Nanobody swaps against a ribbon-helix-helix protein

The target is a ribbon-helix-helix domain-containing protein from Pseudomonadota.

Target sequence: MDNLYFDNPTSHYLPIQKSIRIQGHVTSISLEKLFWDLLDQIAESQGVKRNQFIASLYIEALNHHGDVKNFTSLLRSACVQHILSKENG

Starting nanobody, numbered sequentially rather than by an antibody scheme: QLQLVESGGGLVQPGGSLRLSCEASGFTSEDSLTYWYRQAPGKQRELVAFIFSTGYINYADSVKGRFTISRDNAKNTVYLQMNSLRPEDTAIYYCAKLQFSEDDSNLYWGKGTPVTVSS

The predicted pose of the binder on its target:
Amino acid sequence: MDNLYFDNPTSHYLPIQKSIRIQGHVTSISLEKLFWDLLDQIAESQGVKRNQFIASLYIEALNHHGDVKNFTSLLRSACVQHILSKENG
Amino acid sequence: QLQLVESGGGLVQPGGSLRLSCEASGFTSEDSLTYWYRQAPGKQRELVAFIFSTGYINYADSVKGRFTISRDNAKNTVYLQMNSLRPEDTAIYYCAKLQFSEDDSNLYWGKGTPVTVSS
Repeated sequence: MDNLYFDNPTSHYLPIQKSIRIQGHVTSISLEKLFWDLLDQIAESQGVKRNQFIASLYIEALNHHGDVKNFTSLLRSACVQHILSKENG
Repeated sequence: QLQLVESGGGLVQPGGSLRLSCEASGFTSEDSLTYWYRQAPGKQRELVAFIFSTGYINYADSVKGRFTISRDNAKNTVYLQMNSLRPEDTAIYYCAKLQFSEDDSNLYWGKGTPVTVSS
């Protein structure tokens, strides 16, 4: 059925894991499909590929903080900011 | 051999202007992201601006309206036009390039070019 939260309980709620290599090091990222789709939208709005956008965020976080902690949280926050900027614009 | 060479730094009075250049050599013409960072003595390195090879641009709040990043693909060069310079802009300016390939993203740094804003 068209229930937003329970339409497909096993696959709908499970994170999708994808890997990206940055400077020879593999980083695994687990995000729900909605966030992967939003990352695609952000990347498209910047004229780049999704992994290029993700790599750019990773490098910026590393250079700003000296490490990359809570990267999944950073990615989700970027997605939310994208939605909020579209609602206000 | 992959190289980034910054130039255009120097001594300038407050309110003056400088144009920094970051010339890339040995890189393929694949997708990339070029950053300008700066580091003042005793301070942490900070992001100034970046430009994707696609033309998307971003600036740090502290430099918006005063600095302009641009590129010339024919010369493999990214520029930073710095106007209305302040003593707080005194730093070593570095370019960095994040090169995207099929299965990795690699970051390369230049050696830096010093900028001093002083009377």

Every structure and binding outcome here is a computer prediction, and none comes from a laboratory measurement.

Q: In round 1, the binder's Tyr56 rests against target Gln46, and its Ser105 forms backbone-to-backbone hydrogen bonds with target Arg21 and Gln23. How does swapping Tyr56 to Gly and Ser105 to Gly change affinity?

A: Probably lowers it sharply. No reliable complex is predicted, so the starting design remains the parent, the best so far and the basis for the next swap. Glycine removes the ring at 56 and may loosen both loops, but the two effects cannot be separated.

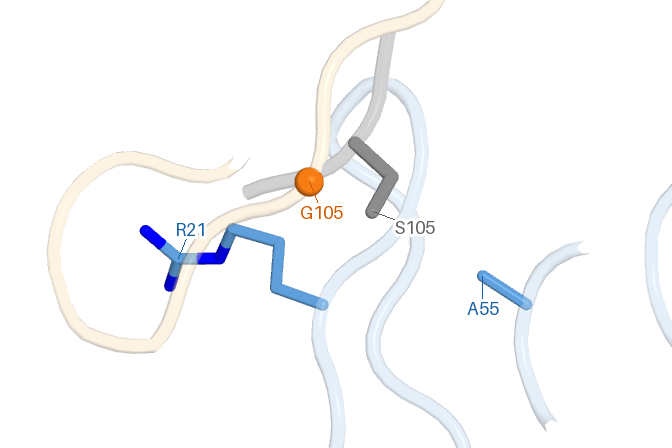
Binder Ser105 to Gly beside target Arg21 and Ala55, with the old side chain gray, the new residue orange and the target's residues blue. Only one of the repeated predictions is pictured each time, with dashes for its possible hydrogen bonds; a bond that most other predictions lack is treated as absent in the text.

Q: In round 2, binder Tyr35 in CDR1 lies against the target's helical Ile59 and Glu60. Is Tyr35 to Phe likely to make the binder stickier?

A: No, likely far less sticky, with no dependable binding position. Only a hydroxyl is removed, which suggests that a polar tip matters near target Glu60, though the parent's packing alone does not explain so large a loss.

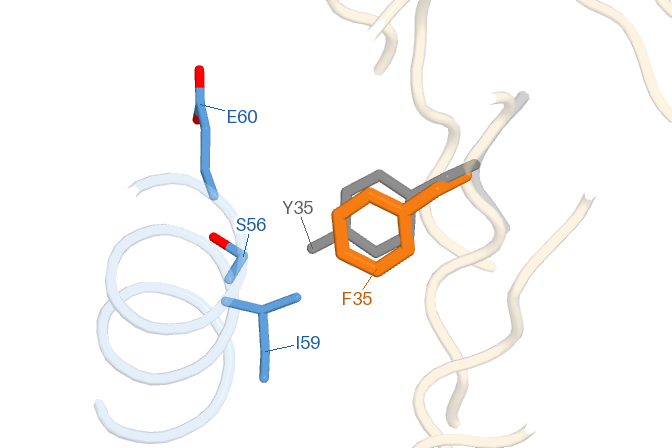
Binder Tyr35 to Phe, with target Ser56, Ile59 and Glu60.

Q: Round 3 combines Leu98 to Val with Ser105 to Gly in CDR3. Leu98 touches target Ala55, Ser56 and Ile59, while Ser105 pairs with the target's backbone. At a best estimate, does this strengthen, weaken or preserve binding?

A: Weakens it greatly, by this estimate, and the binder's placement is uncertain. Valine may be too short to reach the helix, but Gly105 also appears in round 1 and could account for the loss.

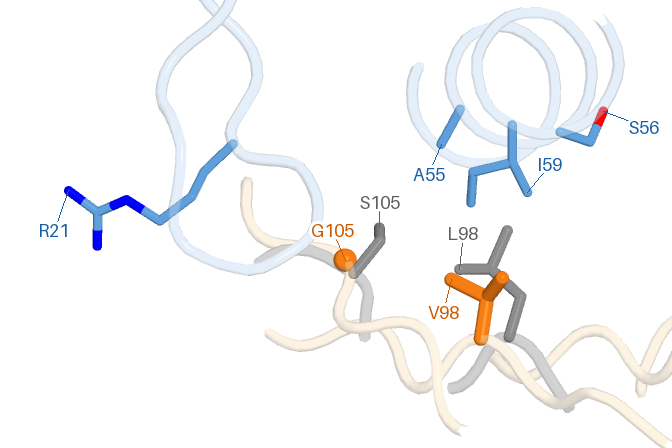
Binder Leu98 to Val and Ser105 to Gly, with target Arg21, Ala55, Ser56 and Ile59.

Q: Round 4 returns to the ring on target Gln46 and the backbone pairing with target Arg21 and Gln23. What do Tyr56 to Phe and Ser105 to Ala do to affinity?

A: Probably lower it. Phe56 and Ala105 keep those same contacts, so the contacts do not explain the drop. Each swap removes a hydroxyl, and either might matter.

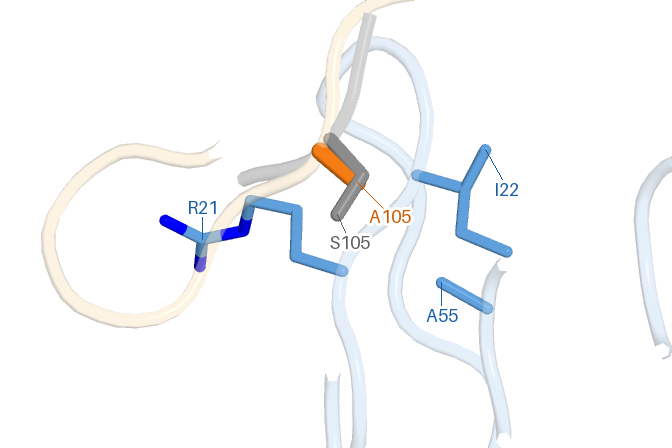
Binder Ser105 to Ala, with target Arg21, Ile22 and Ala55.

Q: In round 5, binder Asp104 in CDR3 leans on target Arg21 and Gln23 and hydrogen-bonds to the target's backbone at Ile22, Gln23 and Gly24. Is Asp104 to Glu likely to make the binder stickier?

A: No, likely much less sticky. No convincing complex emerges. The charge is unchanged, so the extra carbon probably pushes the carboxylate out of reach of its backbone partners.

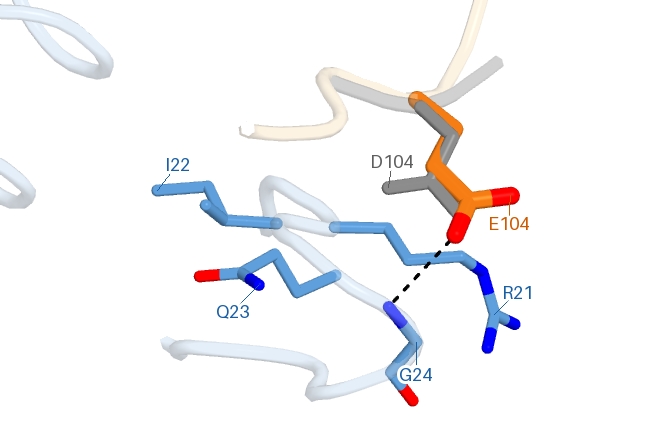
Binder Asp104 to Glu, with target Arg21, Ile22, Gln23 and Gly24.

Q: Round 6 swaps Phe100 to Tyr and Asn106 to Asp in CDR3. Phe100 sits against target Gln52, while Asn106 only grazes target Gln23 and Gly24. Is binding expected to strengthen, weaken or hold?

A: It is expected to weaken greatly, with no trustworthy arrangement of the chains. The added hydroxyl may fit poorly, or a new negative charge may disturb an already acidic loop.

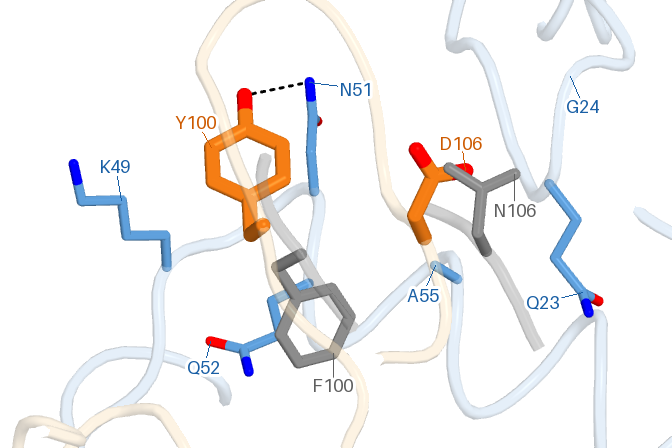
Binder Phe100 to Tyr and Asn106 to Asp, with target residues including Gln23, Gly24 and Gln52.

Q: Round 7 revisits the binder aspartate that grips the target's backbone from Ile22 to Gly24. How does Asp104 to Leu change affinity?

A: Probably lowers it steeply, and the binder cannot be placed reliably. Leucine branches much as aspartate does, but its side chain cannot form hydrogen bonds, so shape alone seems insufficient.

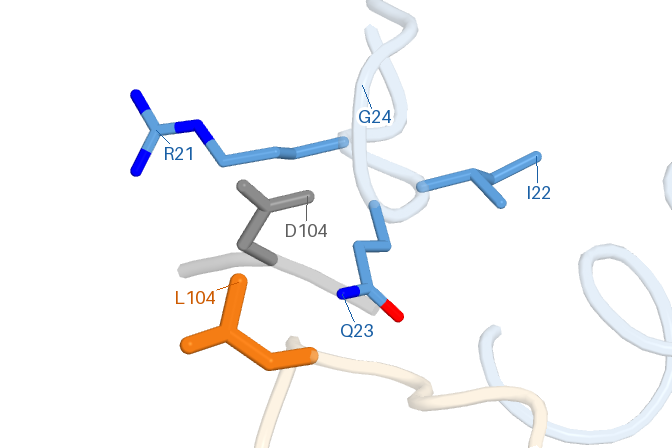
Binder Asp104 to Leu, with target Arg21, Ile22, Gln23 and Gly24.

Q: In round 8, binder Leu33 in CDR1 touches target Ser56, while Thr54 in CDR2 hydrogen-bonds to the backbone of target Gln46 and rests on neighbouring Gly47. Are Leu33 to Gln and Thr54 to Val likely to make the binder stickier?

A: No, likely far less sticky, without a clear binding position. Valine keeps threonine's shape but lacks its hydrogen-bonding hydroxyl, and glutamine makes a greasy contact polar. Either could be responsible.

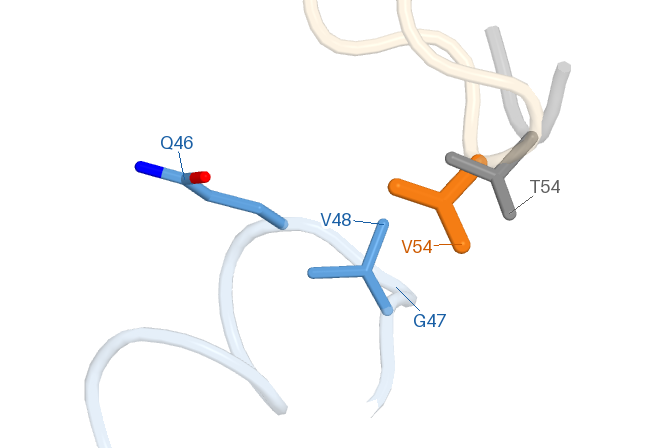
Binder Thr54 to Val, laid onto the parent's pose, with target Gln46, Gly47 and Val48.

Q: Round 9 pairs Tyr56 to Phe, at the contact with target Gln46, with Ser105 to Thr, at the pairing with target Arg21 and Gln23. What is the best estimate for binding?

A: Weaker, by this estimate, with an uncertain complex. Threonine's branch might hinder backbone pairing, but Phe56 is shared with round 4 and may be the common cause.

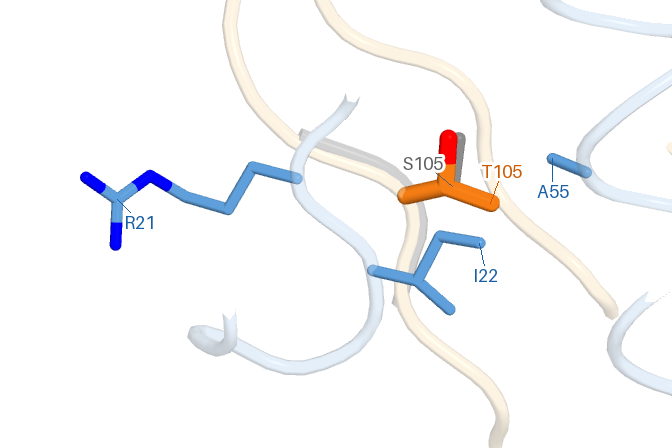
Binder Ser105 to Thr, with target Arg21, Ile22 and Ala55.

Q: Round 10 changes only binder Thr54, which bonds to the target's backbone at Gln46 and touches Gly47. How does Thr54 to Ser change affinity?

A: Probably raises it, and this variant becomes the parent. Ser54 keeps both contacts, and binder Tyr35 gains a hydrogen bond to target Glu60. Shedding a methyl while keeping the hydroxyl may let CDR2 settle more comfortably against the target's loop.

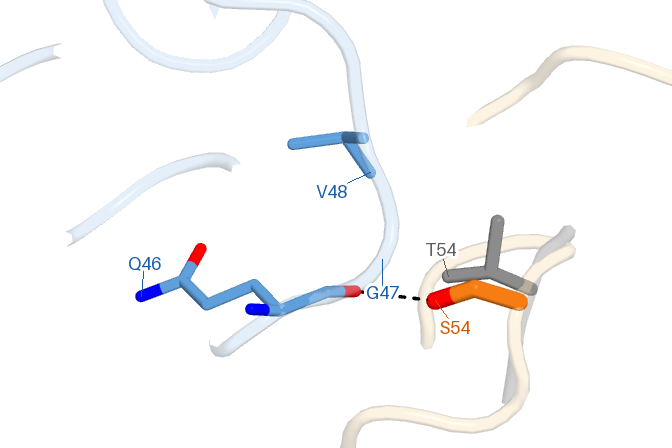
Binder Thr54 to Ser, with target Gln46, Gly47 and Val48.

Q: Round 11 alters the binder ring that lies against target Gln52. Is Phe100 to Tyr alone likely to make the binder stickier?

A: No, likely much less sticky, and no dependable complex is found. The site may lack room or a partner for the hydroxyl. This swap could therefore suffice to explain round 6.

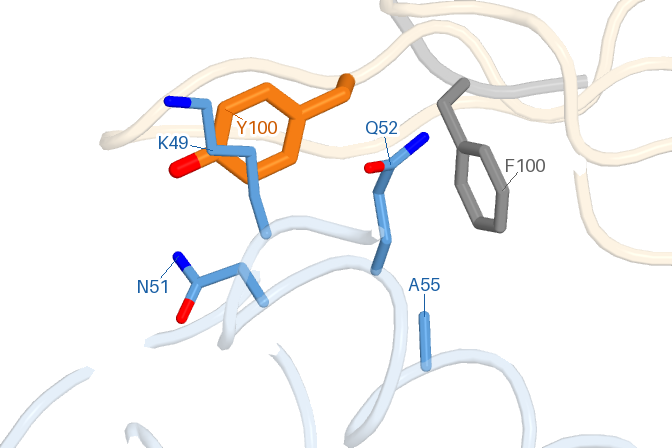
Binder Phe100 to Tyr, with target Lys49, Asn51, Gln52 and Ala55.

Q: In round 12, binder Ser54 holds the target's backbone at Gln46 and sits against Gly47. Would Ser54 to Leu strengthen, weaken or preserve binding?

A: Weaken it greatly, by this estimate, leaving the placement unresolved. Leucine adds bulk and gives up the hydrogen bond. Taken with threonine and valine, it suggests that this spot prefers a small side chain with a hydroxyl.

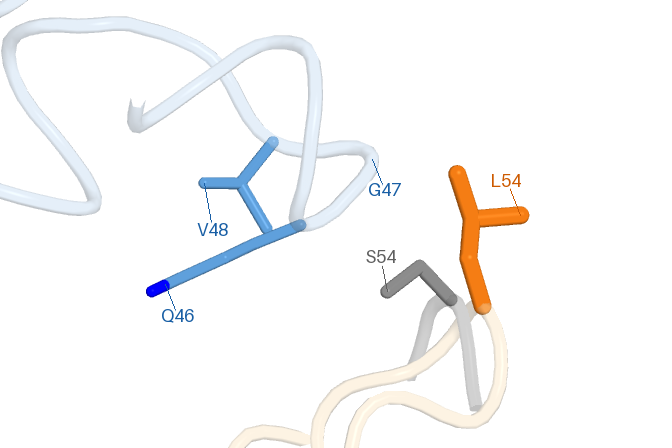
Binder Ser54 to Leu, laid onto the parent's pose, with target Gln46, Gly47 and Val48.

Q: In round 13, binder Leu107 in CDR3 touches target Gln23 and Ile59. How does Leu107 to Gln change affinity?

A: Probably raises it, so the parent now carries Ser54 and Gln107. The glutamine leaves target Gln23, stays against Ile59 and hydrogen-bonds to Asn63 on the same target helix. That pairing of amides may outweigh a loss elsewhere, as binder Tyr35 gives up both its bond and its packing with target Glu60.

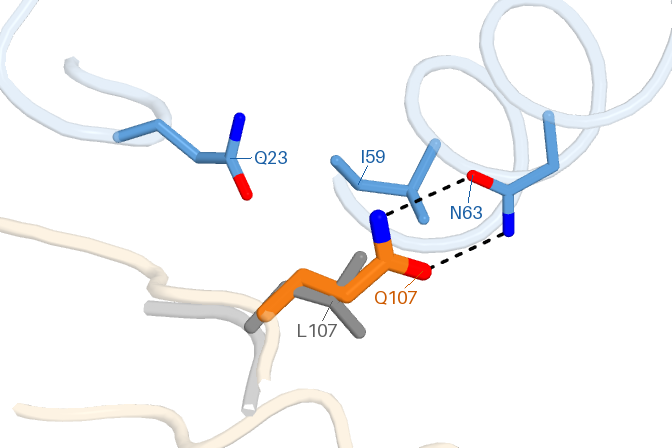
Binder Leu107 to Gln, with target Gln23, Ile59 and Asn63.

Q: In round 14, binder Leu98 nestles against target Ala55, Ser56 and Ile59. Is Leu98 to Phe likely to make the binder stickier?

A: No, likely less sticky. Phe98 keeps those partners and reaches target Ile22, and binder Phe52 picks up target Gln46. However, binder Asp104 loses its bond to the backbone of target Ile22. The larger ring may nudge CDR3 out of its preferred fit despite the added packing.

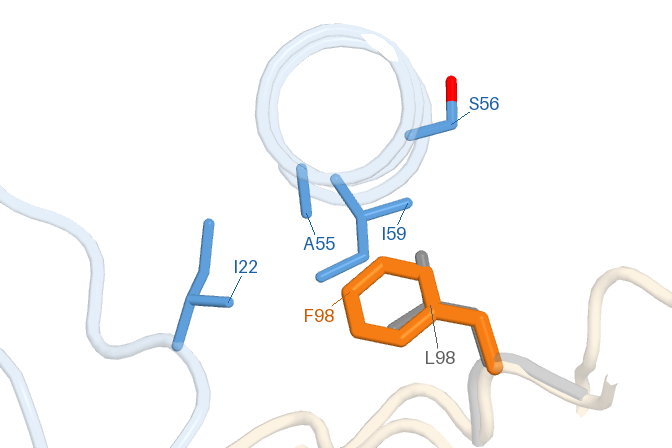
Binder Leu98 to Phe, with target Ile22, Ala55, Ser56 and Ile59.

Q: Round 15 swaps Asp104 to Ser, replacing the carboxylate that bonds to the target's backbone at Ile22, Gln23 and Gly24. Is binding expected to strengthen, weaken or hold?

A: It is expected to weaken. Ser104 touches target Arg21 and bonds to its backbone, but the aspartate's bonds are gone. A small polar residue appears to be a partial substitute, costing less than glutamate or leucine.

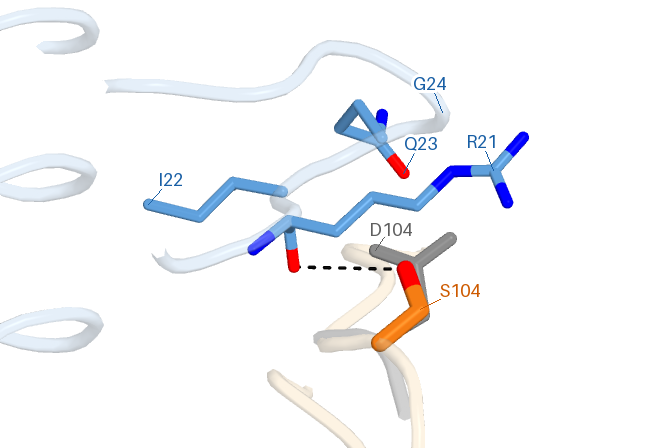
Binder Asp104 to Ser, with target Arg21, Ile22, Gln23 and Gly24.

Q: Round 16 returns to the binder leucine facing target Ala55, Ser56 and Ile59. What does Leu98 to Trp do to affinity?

A: Probably lowers it sharply, with no credible complex. The penalty grows from phenylalanine to tryptophan, which suggests limited room against this helix.

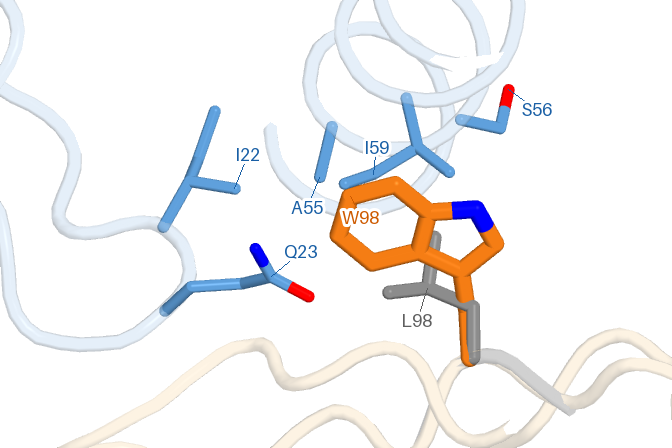
Binder Leu98 to Trp, laid onto the parent's pose, with target Ile22, Gln23, Ala55, Ser56 and Ile59.

Q: In round 17, binder Phe52 in CDR2 touches target Val48 and Ser56, while binder Gln107 meets target Ile59 and bonds to Asn63. Are Phe52 to Trp and Gln107 to Phe likely to make the binder stickier?

A: Yes, likely stickier, and both swaps enter the parent. Trp52 spreads over target Val48, Gln52, Phe53 and Ser56 and hydrogen-bonds to target Gln46. Phe107 lies against target Ile59 and Asn63.

Elsewhere, binder Tyr35 regains its bond and packing with target Glu60, and binder Gln44 bonds to the backbone of target His64. Binder Leu33 and Leu47 lose touch with target Ser56 and Glu60, respectively. Tryptophan's broad ring and NH group plausibly suit this partly polar patch, but this round alone cannot divide the credit.

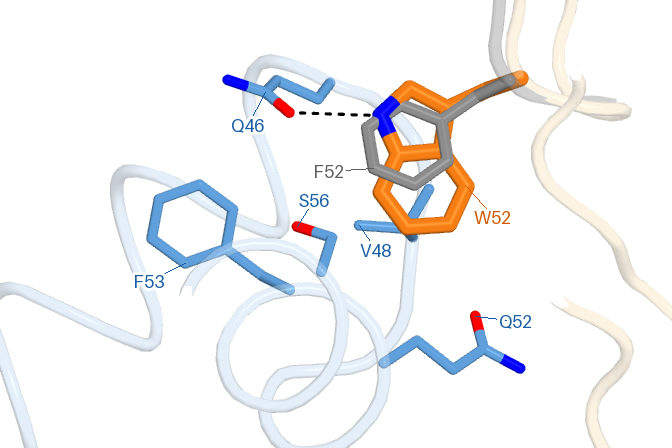
Binder Phe52 to Trp, with target Gln46, Val48, Gln52, Phe53 and Ser56.

Q: Round 18 replaces the binder ring resting on target Ile59 and Asn63. At a best estimate, does Phe107 to Leu strengthen, weaken or preserve binding?

A: Roughly preserves it, by this estimate, and the parent keeps Phe107. Leu107 touches target Ile59 but not Asn63. Binder Gln44 loses its bond to target His64, and binder Leu98 leaves target Ala55, so those contacts seem dispensable. This variant differs from the round 10 design only by Trp52, which points to tryptophan as the main source of the gain since then.

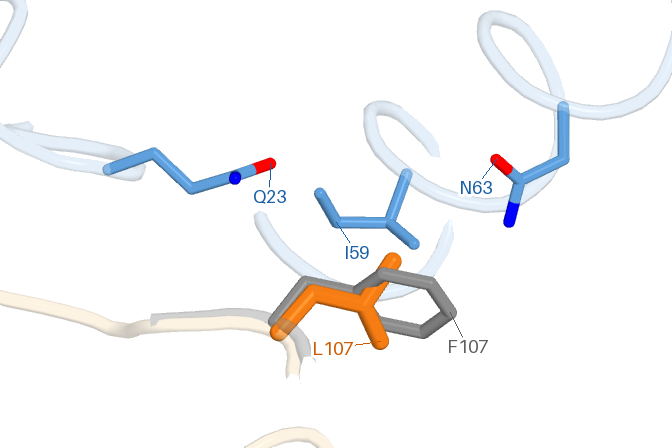
Binder Phe107 to Leu, with target Gln23, Ile59 and Asn63.

The best design overall comes from round 17. Relative to the start it carries Phe52 to Trp, Thr54 to Ser and Leu107 to Phe, and it is predicted to bind far better, with a confidently modelled interface.

Final sequence: QLQLVESGGGLVQPGGSLRLSCEASGFTSEDSLTYWYRQAPGKQRELVAFIWSSGYINYADSVKGRFTISRDNAKNTVYLQMNSLRPEDTAIYYCAKLQFSEDDSNFYWGKGTPVTVSS

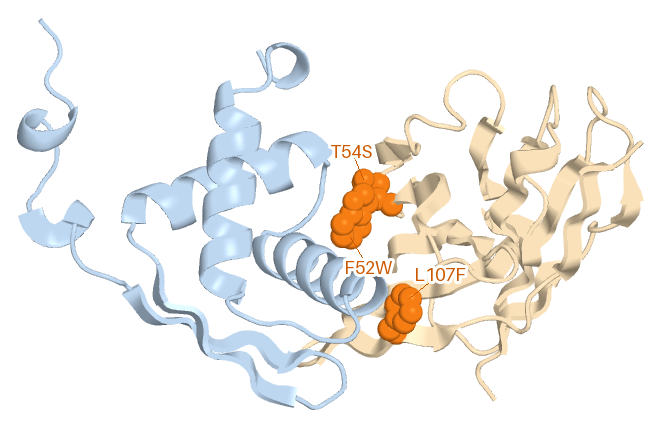
The whole final complex, with the target pale blue, the binder pale orange and the side chains that differ from the start as orange spheres.

Against this target, the predictions favor a CDR2 with tryptophan at 52, covering the patch around target Val48 and Phe53, and a small hydroxyl-bearing serine at 54, bonding to the backbone of target Gln46. Along the target's helix from Gln52 to Asn63, they favor a binder with medium-sized leucine at 98, phenylalanine at 100 and tyrosine at 35. Binder position 107 is more forgiving: glutamine beats leucine alongside Phe52, while phenylalanine and leucine are about equal alongside Trp52. Binder Asp31 also meets target Gln52, and framework Tyr37 and Trp109 meet target Asn63, though no swap tests them.

At the target's strand and loop from Arg21 to Gly24, the predictions favor the short carboxylate of binder Asp104, which in the final model bonds to the backbone and forms a salt bridge with target Arg21. They also favor keeping binder Ser105 and Tyr56, although that evidence comes only from paired swaps. The binder changes they warn against are extra bulk at 54 or 98, a longer or greasy side chain at 104, adding a hydroxyl at 100 and removing the one at 35.